Designing a minibinder against an archaeal PIN domain-containing protein

The site on this PIN domain-containing protein from a Micrarchaeota archaeon poses a mixed chemical problem. Its largely helical surface offers aromatic and aliphatic side chains to bury, but among them lie charged groups and exposed backbone, which need water or a polar partner.

Target sequence: MATKICLDTDVVLDFFKGDMKTVQKIKQYSQADKLCLTSLSYFELLTVIRGSPRWEIVNIVEKMEMLDFDRKAAVRASKIYENAVETHLQLGMRELVIASVCISNKALLLTGKRQPYEGIKGLKFV

Starting binder, 87 residues: SNSEFEKIIREYAPILRKALLEEAKRIGVSEISVRIALNEEDFVKKILEKAKKEGLGLEGLRKYLEKYVPLQVETFRDLQEIIKKFQ

Predicted starting complex, target first:
């Protein structure tokens, strides 16, 4: 079964901007693996992409597999949150949601900034 | 010094745009794809940061930009190939 590679919002933005490293990395994984994003990242993309090219980007992104923050992910998020409280880990709400969705779907996270996610057990990166 | 660097970088923005438009025409994709891939302000910011990190002088910046243009055309081609997988 193909590995799910979940693209964080910043990676999607860098891809469409033609960032050389980002395009090369996505090219590598798009041949054999399944590219996806979380519905939270989709929301973030809808709020930051402006102007006439918005519909072109949205039309492309909309065809990617989208991973929802569903009941299973919410249970996972509660466990991550409890662990963060016990270990005094400062964790942002967006990172909690994205991580829980990735873990619930056994997806690897491709992100430009790993630091906000550090300390989350079960989250795996590309 | 930053204003001189910025001036040089902005000289290459239309050169890059023309190269991307020619490639878009060659591979049969919309001009909208070029507008998505090239924002001049983002281009200026990215190249300024690169020049600072690498310690480039003005001559080094021009040489970097000369190599950057064809590499970005190749990147644009790869980007469009990936996008086709979603069609």
């Amino acid at each position: 079964m193909a590995t799910k590679i979940c693209l964080d919002t910043d990676v999607v933005l860098d891809f469409f901007k033609g960032d050389m490293k980002t395009v090369q990395k996505i090219k590598q994984y798009s041949q054999a693996d399944k590219l996806c994003l979380t519905s939270l990242s989709y929301f973030e993309l809808l709020t930051v992409i402006r102007g006439s090219p918005r519909w072109e980007i949205v039309n492309i992104v909309e065809k990617m597999e989208m991973l929802d923050f569903d009941r299973k992910a919410a249970v996972r998020a509660s466990k991550i949150y409890e662990n963060a409280v016990e270990t005094h880990l400062q964790l942002g709400m967006r990172e909690l949601v994205i991580a829980s969705v990735c873990i619930s779907n056994k997806a690897l996270l491709l992100t430009g900034k790993r630091q906000p996610y550090e300390g989350i057990k079960g989250l795996k990166f590309v | 010094s930053n204003s001189e660097f910025e001036k040089i970088i902005r000289e290459y923005a239309p050169i890059l745009r023309k190269a991307l438009l020619e490639e878009a025409k060659r591979i049969g994709v919309s001009e909208i794809s070029v507008r998505i891939a090239l924002n001049e302000e983002d281009f200026v910011k990215k190249i300024l940061e690169k020049a600072k990190k690498e310690g480039l002088g003005l001559e080094g910046l021009r040489k970097y930009l000369e190599k950057y243009v064809p590499l970005q055309v190749e990147t644009f081609r790869d980007l469009q190939e990936i996008i086709k997988k979603f069609q």

Every structure and binding effect here is a computed estimate, presumably reasonable but never measured.

At the start, the binder's fourth helix runs from target Met20, past Phe15 and Phe16, to Ile60 and Met64. Its second helix meets target Pro53, Glu56 and Ile57, and its third forms salt bridges with target Lys17 and Asp19. Each round mutates the best design so far and is compared with it.

The first round makes L71V in the fourth helix, and predicted affinity decreases. Valine still touches target Met20, as leucine does, but binder Tyr68, Gln72 and Thr75 all lose that methionine. The shorter, beta-branched side chain may disturb how this cluster fits together. Leu71 stays.

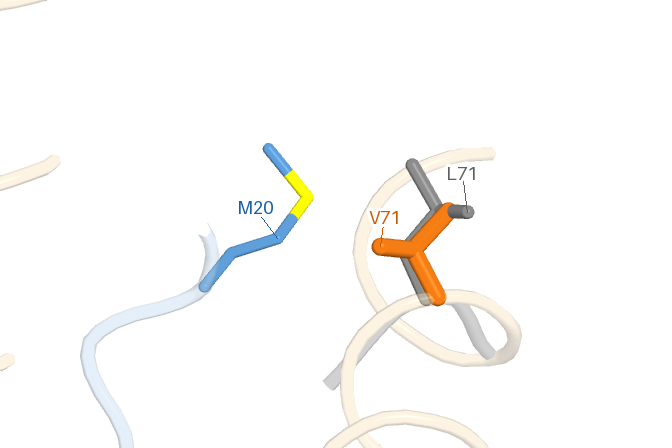
L71V beside target Met20, with the old side chain in gray, the new one in orange and target residues in blue. Dashes in these pictures mark polar contacts in a single prediction; the text goes by what most predictions agree on, which may be fewer bonds.

Round two combines I36Y, K46H, Y68M and F86Q, and scores far below the starting design. No reliable binding arrangement emerges. Binder Ile36 originally sits against target Phe16, Pro53, Glu56 and Ile57, Lys46 pairs with Asp19, Tyr68 touches Met20, and Phe86 covers Leu35, Ile60 and Met64. With all these contacts altered together, no single mutation can be blamed.

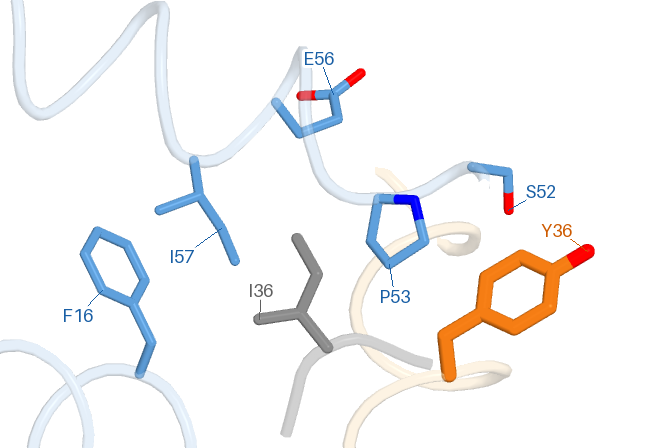
I36Y overlaid on the earlier pose, near target Phe16, Pro53, Glu56 and Ile57.

A37I, Q72R and D78E, in round three, are predicted to be very damaging, and the binder's placement becomes uncertain. Ala37 only grazes target Phe16 and Lys17, so isoleucine may be too large there. The other mutations change the reach of polar groups: binder Gln72 hydrogen-bonds to the backbone of target Gly18, and Asp78 forms a salt bridge with Lys27.

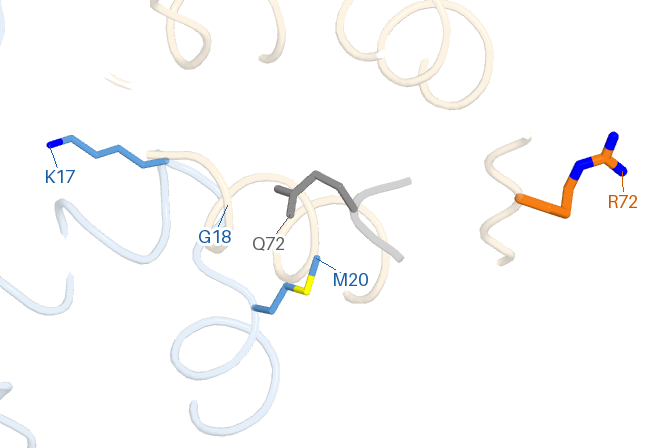
Q72R superimposed on the earlier pose, beside target Lys17, Gly18 and Met20.

With L79F, I83L and K85R in round four, the modelled interaction gets much weaker and has no dependable geometry. Binder Leu79 and Ile83 share target Phe15 and Phe16, while Lys85 hydrogen-bonds to the backbone of Ser30. Each mutation preserves its chemical class, which suggests that shape matters along this stretch.

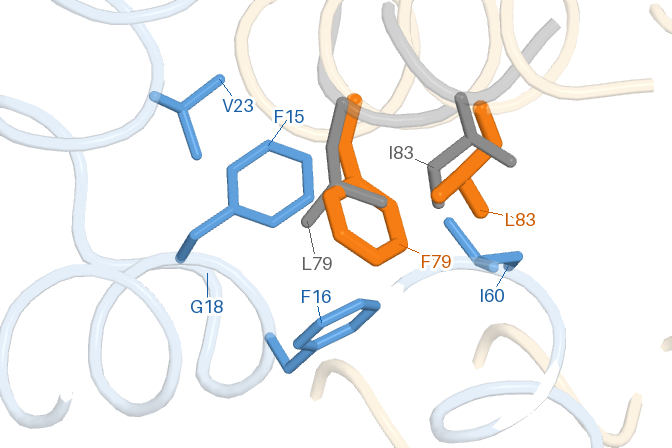
L79F and I83L among target Phe15, Phe16, Val23 and Ile60.

Round five tries A37L, L71R and F86P, and predicted affinity falls sharply, with no trustworthy complex to inspect. Leucine adds bulk near target Phe16, arginine brings charge beside Met20, and proline removes the ring covering Leu35, Ile60 and Met64 while disfavoring a helix. Any of these could contribute.

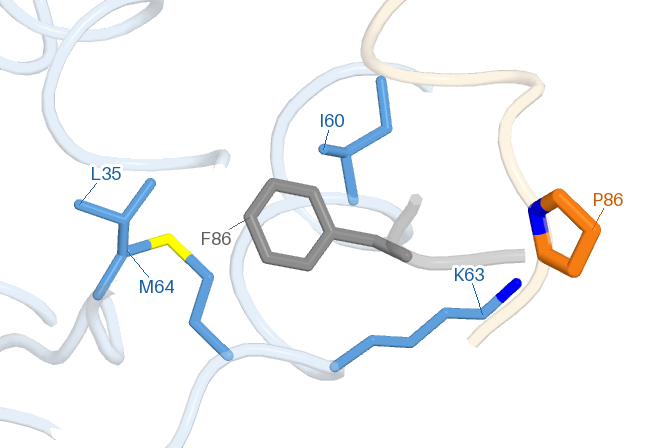
F86P placed on the earlier pose, near target Leu35, Ile60, Lys63 and Met64.

I36Q, Q72I, I82Q and F86A make up round six, which scores far below the starting design and yields no convincing placement. The set strips hydrophobic surface from both contacting helices, including binder Ile82, which rests on target Phe15, Ile26 and Lys27. Isoleucine at 72 also cannot make the side-chain hydrogen bond to target Gly18. The starting design is retained.

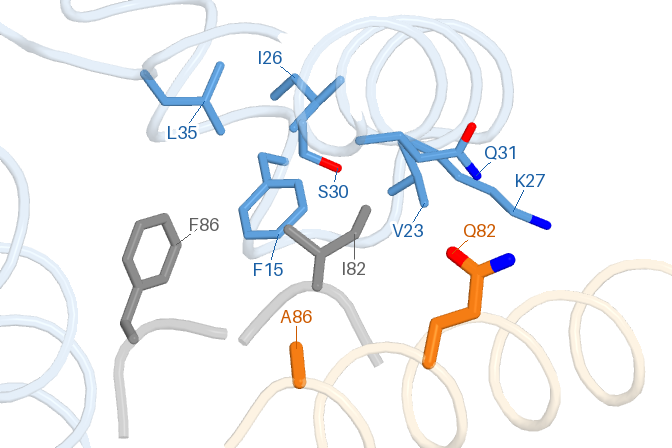
I82Q and F86A overlaid on the earlier pose, near target Phe15, Ile26, Lys27 and Leu35.

In round seven, A37T alone increases predicted affinity and is carried forward. Like alanine, threonine lightly brushes target Phe16 and Lys17, and it now reaches Gly18 too. A small addition to the second helix may fill space beside this backbone, although such faint contacts explain the gain only partly.

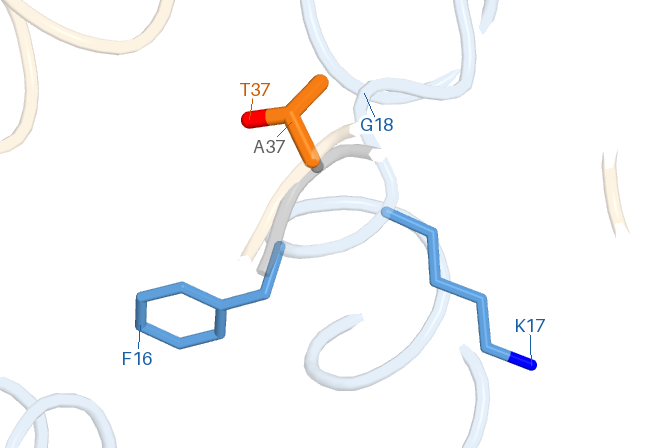
A37T next to target Phe16, Lys17 and Gly18.

Round eight introduces I32L, Y68R and L71I, and the modelled interaction becomes much weaker, leaving the pose unresolved. Binder position 32 lies by target Pro53 and Glu56, while Tyr68 and Leu71 both lean on Met20. Adding charge and beta-branching around that methionine could be costly, but the effects cannot be separated.

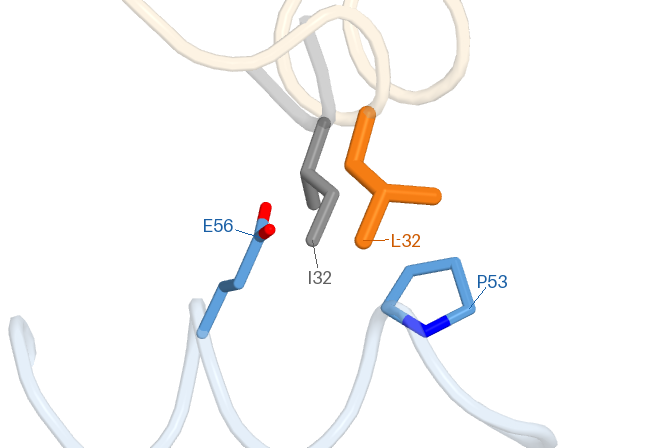
I32L beside target Pro53 and Glu56.

Round nine brings A19K, I36E, L79Q and F86Y, which together are predicted to be advantageous and are all kept. Binder Gln79 preserves leucine's contact with target Phe15 and Val23 and adds hydrogen bonds to the backbone of Phe15 and Phe16. Its amide plausibly satisfies polar groups that leucine can only cover. Binder Tyr86 lies against target Lys63 and Met64, giving up Leu35 and Ile60.

Binder Glu36, however, only skims the patch that isoleucine occupies, and position 19, in the first helix, has no lasting target contact before or after. Elsewhere, binder Ile83 gains target Phe16 and Thr75 loses Gly18. The improvement belongs to the set and may conceal individual costs.

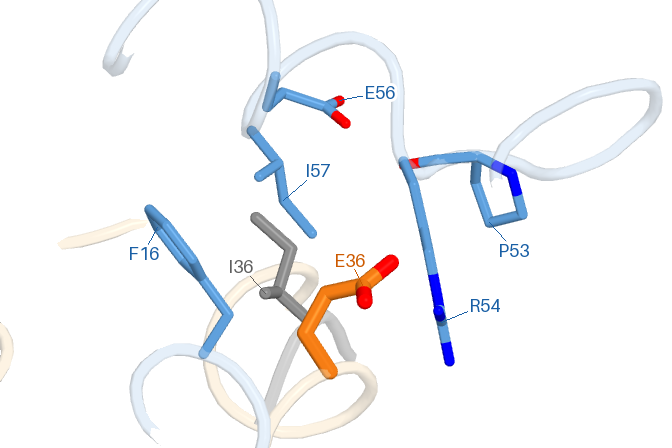
I36E near target Phe16, Pro53, Arg54, Glu56 and Ile57.

For I82F, I83F and K85L, in round ten, predicted affinity drops steeply. Binder Phe82 keeps target Phe15 and Ile26 but trades Lys27 for Ser30 and Leu35, while Phe83 has the same partners as isoleucine. Leu85 loses the hydrogen bond to target Ser30. Farther away, binder Lys46 and Gln72 lose their bonds to target Asp19 and Gly18, so the larger rings may be nudging the binder out of register.

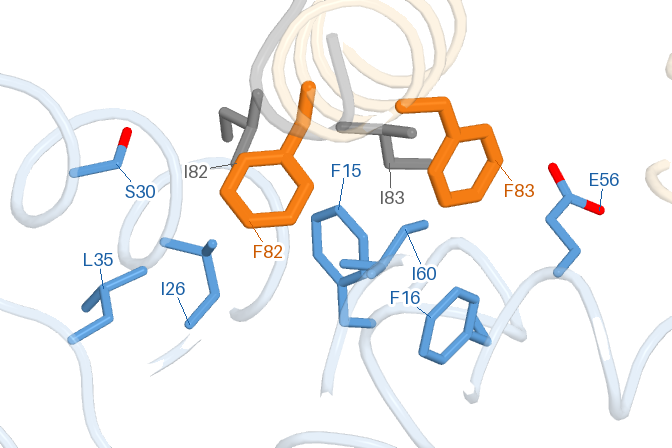
I82F and I83F among target Phe15, Phe16, Ile26, Leu35 and Ile60.

Round eleven, with I32L, Y68L, L71K and I82A, scores far below the best design so far. The binder adopts a different pose. Its residues 68 and 71 leave target Met20, Leu32 moves from the edge of Glu56 to Gly18 and Met20, and Ala82 ends up against Val48. Weakening both ends of the fourth helix's contact face probably releases the original arrangement.

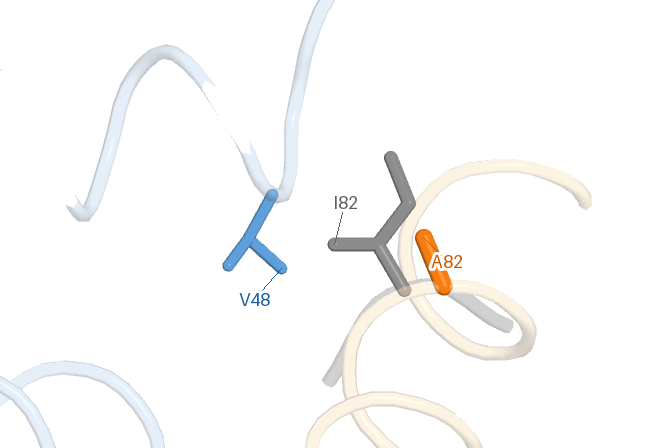
I82A near target Val48, with the old binder superimposed on the new pose.

L71Q, alone in round twelve, is predicted to be tolerated, with essentially no change, so Leu71 remains. Glutamine maintains the contact with target Met20. Set beside the valine result, this suggests that reach or the absence of beta-branching matters more here than hydrophobicity.

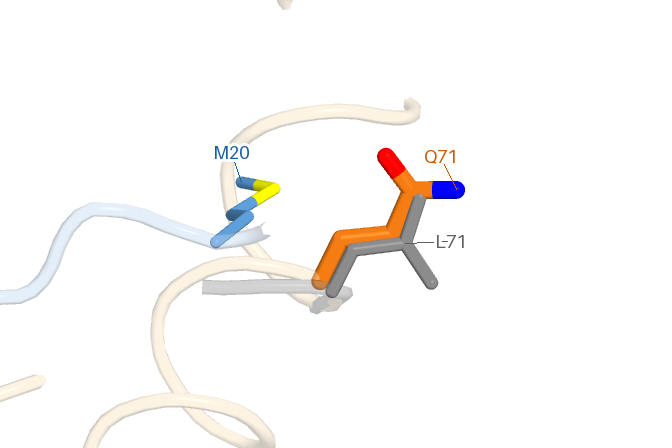
L71Q beside target Met20.

Round thirteen applies I32Y, Y68L, Q79F and K85N, and the modelled interaction weakens greatly, with no credible docking. Phenylalanine cannot reproduce binder Gln79's hydrogen bonds to target Phe15 and Phe16, and asparagine may fall short of Ser30. The set also adds bulk near target Glu56 and removes a ring from Met20, so the cause stays open.

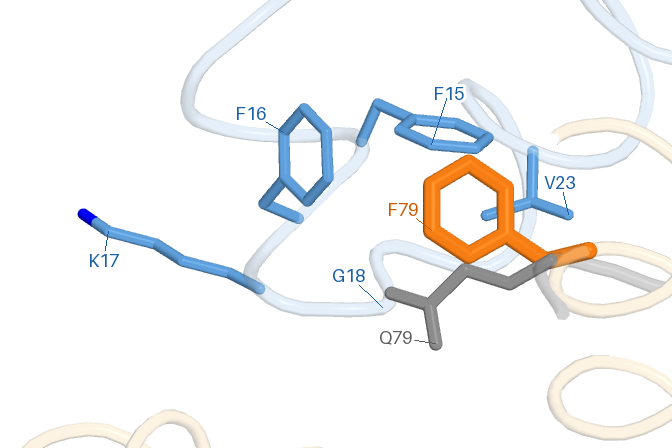
Q79F overlaid on the earlier pose, near target Phe15, Phe16, Gly18 and Val23.

F5Y, R35E and E36I, in round fourteen, score above the best design so far and are carried forward. Restored Ile36 again nestles against target Phe16, Pro53, Glu56 and Ile57, a largely nonpolar patch whose own acid would seem to disfavor glutamate. Binder position 35 loses its faint touch on target Pro53, and position 5 remains without a stable contact. Isoleucine is the likeliest contributor, though it is not tested alone.

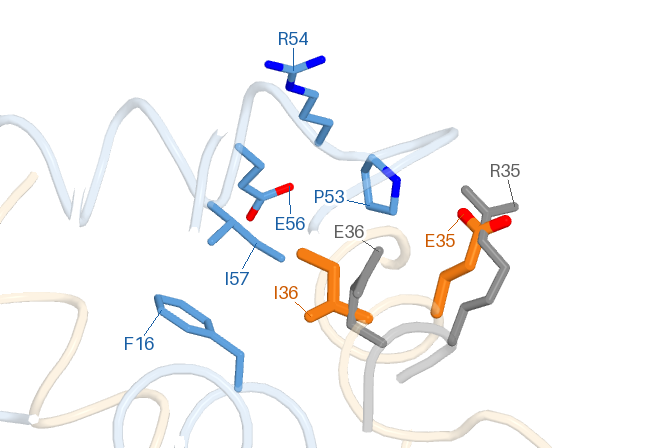
E36I and R35E near target Phe16, Pro53, Arg54, Glu56 and Ile57.

Round fifteen's L71F, D78E and I82M are predicted to be severely damaging, and the pose is left in doubt. Phenylalanine adds bulk beside target Met20. Binder Asp78 and Ile82 both contact target Lys27, and lengthening both may upset the salt bridge and the packing around it.

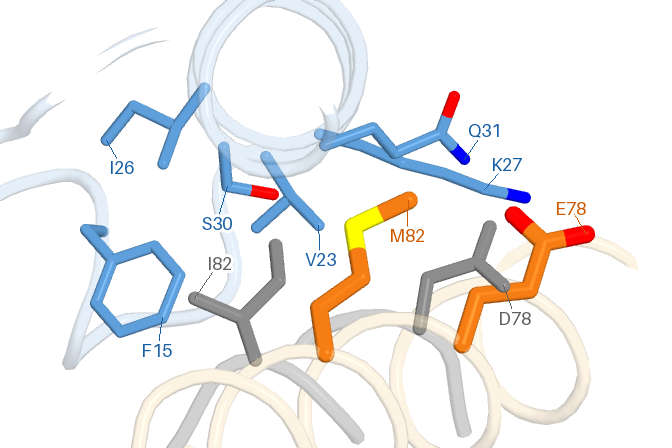
I82M and D78E laid over the earlier pose, near target Phe15, Ile26 and Lys27.

With I36N, T75K and I83M in round sixteen, predicted affinity decreases greatly, and no well-defined complex forms. Both replaced isoleucines contact target Phe16, and binder Thr75 sits against Met20 and Val23, where a long, charged lysine may fit poorly. The set is discarded.

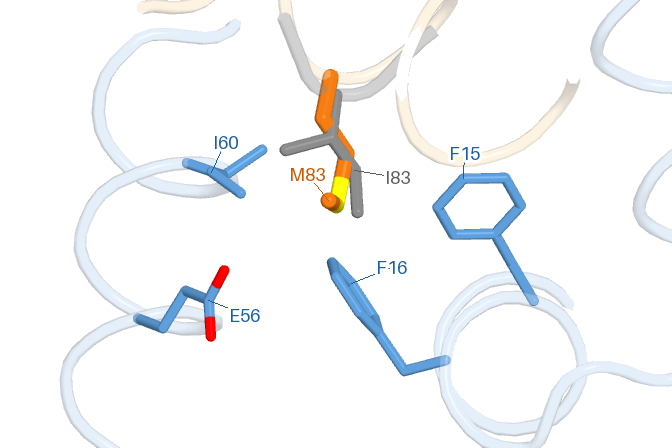
I83M beside target Phe15, Phe16, Glu56 and Ile60.

The best design overall comes from round fourteen and carries F5Y, A19K, R35E, A37T, L79Q and F86Y. It scores far above the start, and its interface is predicted with confidence.

Final sequence: SNSEYEKIIREYAPILRKKLLEEAKRIGVSEISVEITLNEEDFVKKILEKAKKEGLGLEGLRKYLEKYVPLQVETFRDQQEIIKKYQ

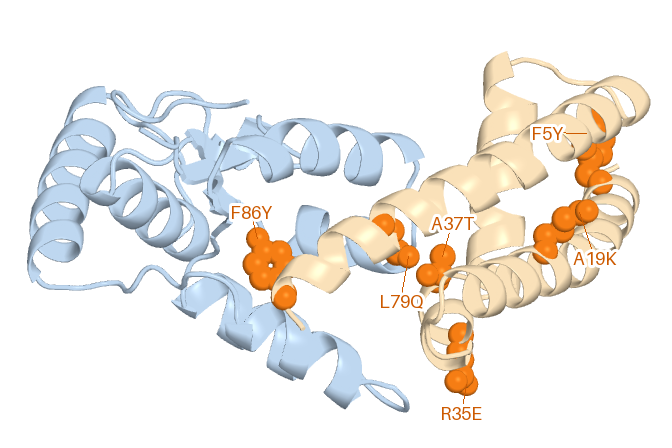
The final complex, with the target in pale blue, the binder in pale orange and side chains that differ from the start as orange spheres.

For this target, the predictions favor aliphatic packing around Phe15 and Phe16, supplied by isoleucines at binder positions 36, 82 and 83. Binder Ile32 extends that surface to target Pro53, and Tyr86 covers Lys63 and Met64. Target Met20 is held by binder Tyr68, Gln72, Thr75 and residue 71, where leucine or glutamine serves and valine does less well. Threonine is favored over alanine at binder position 37.

The favored design also gives exposed target backbone polar partners: binder Gln72 for Gly18, Gln79 for Phe15 and Phe16, and Lys85 for Ser30. Binder Lys46 and Asp78 complement target Asp19 and Lys27. The predictions argue against crowding positions 79, 82 and 83 with aromatic rings, removing these polar links, or weakening several packing contacts at once. Only the preferences at 37 and 71 rest on single mutations, and the others are inferred from contacts and combined changes.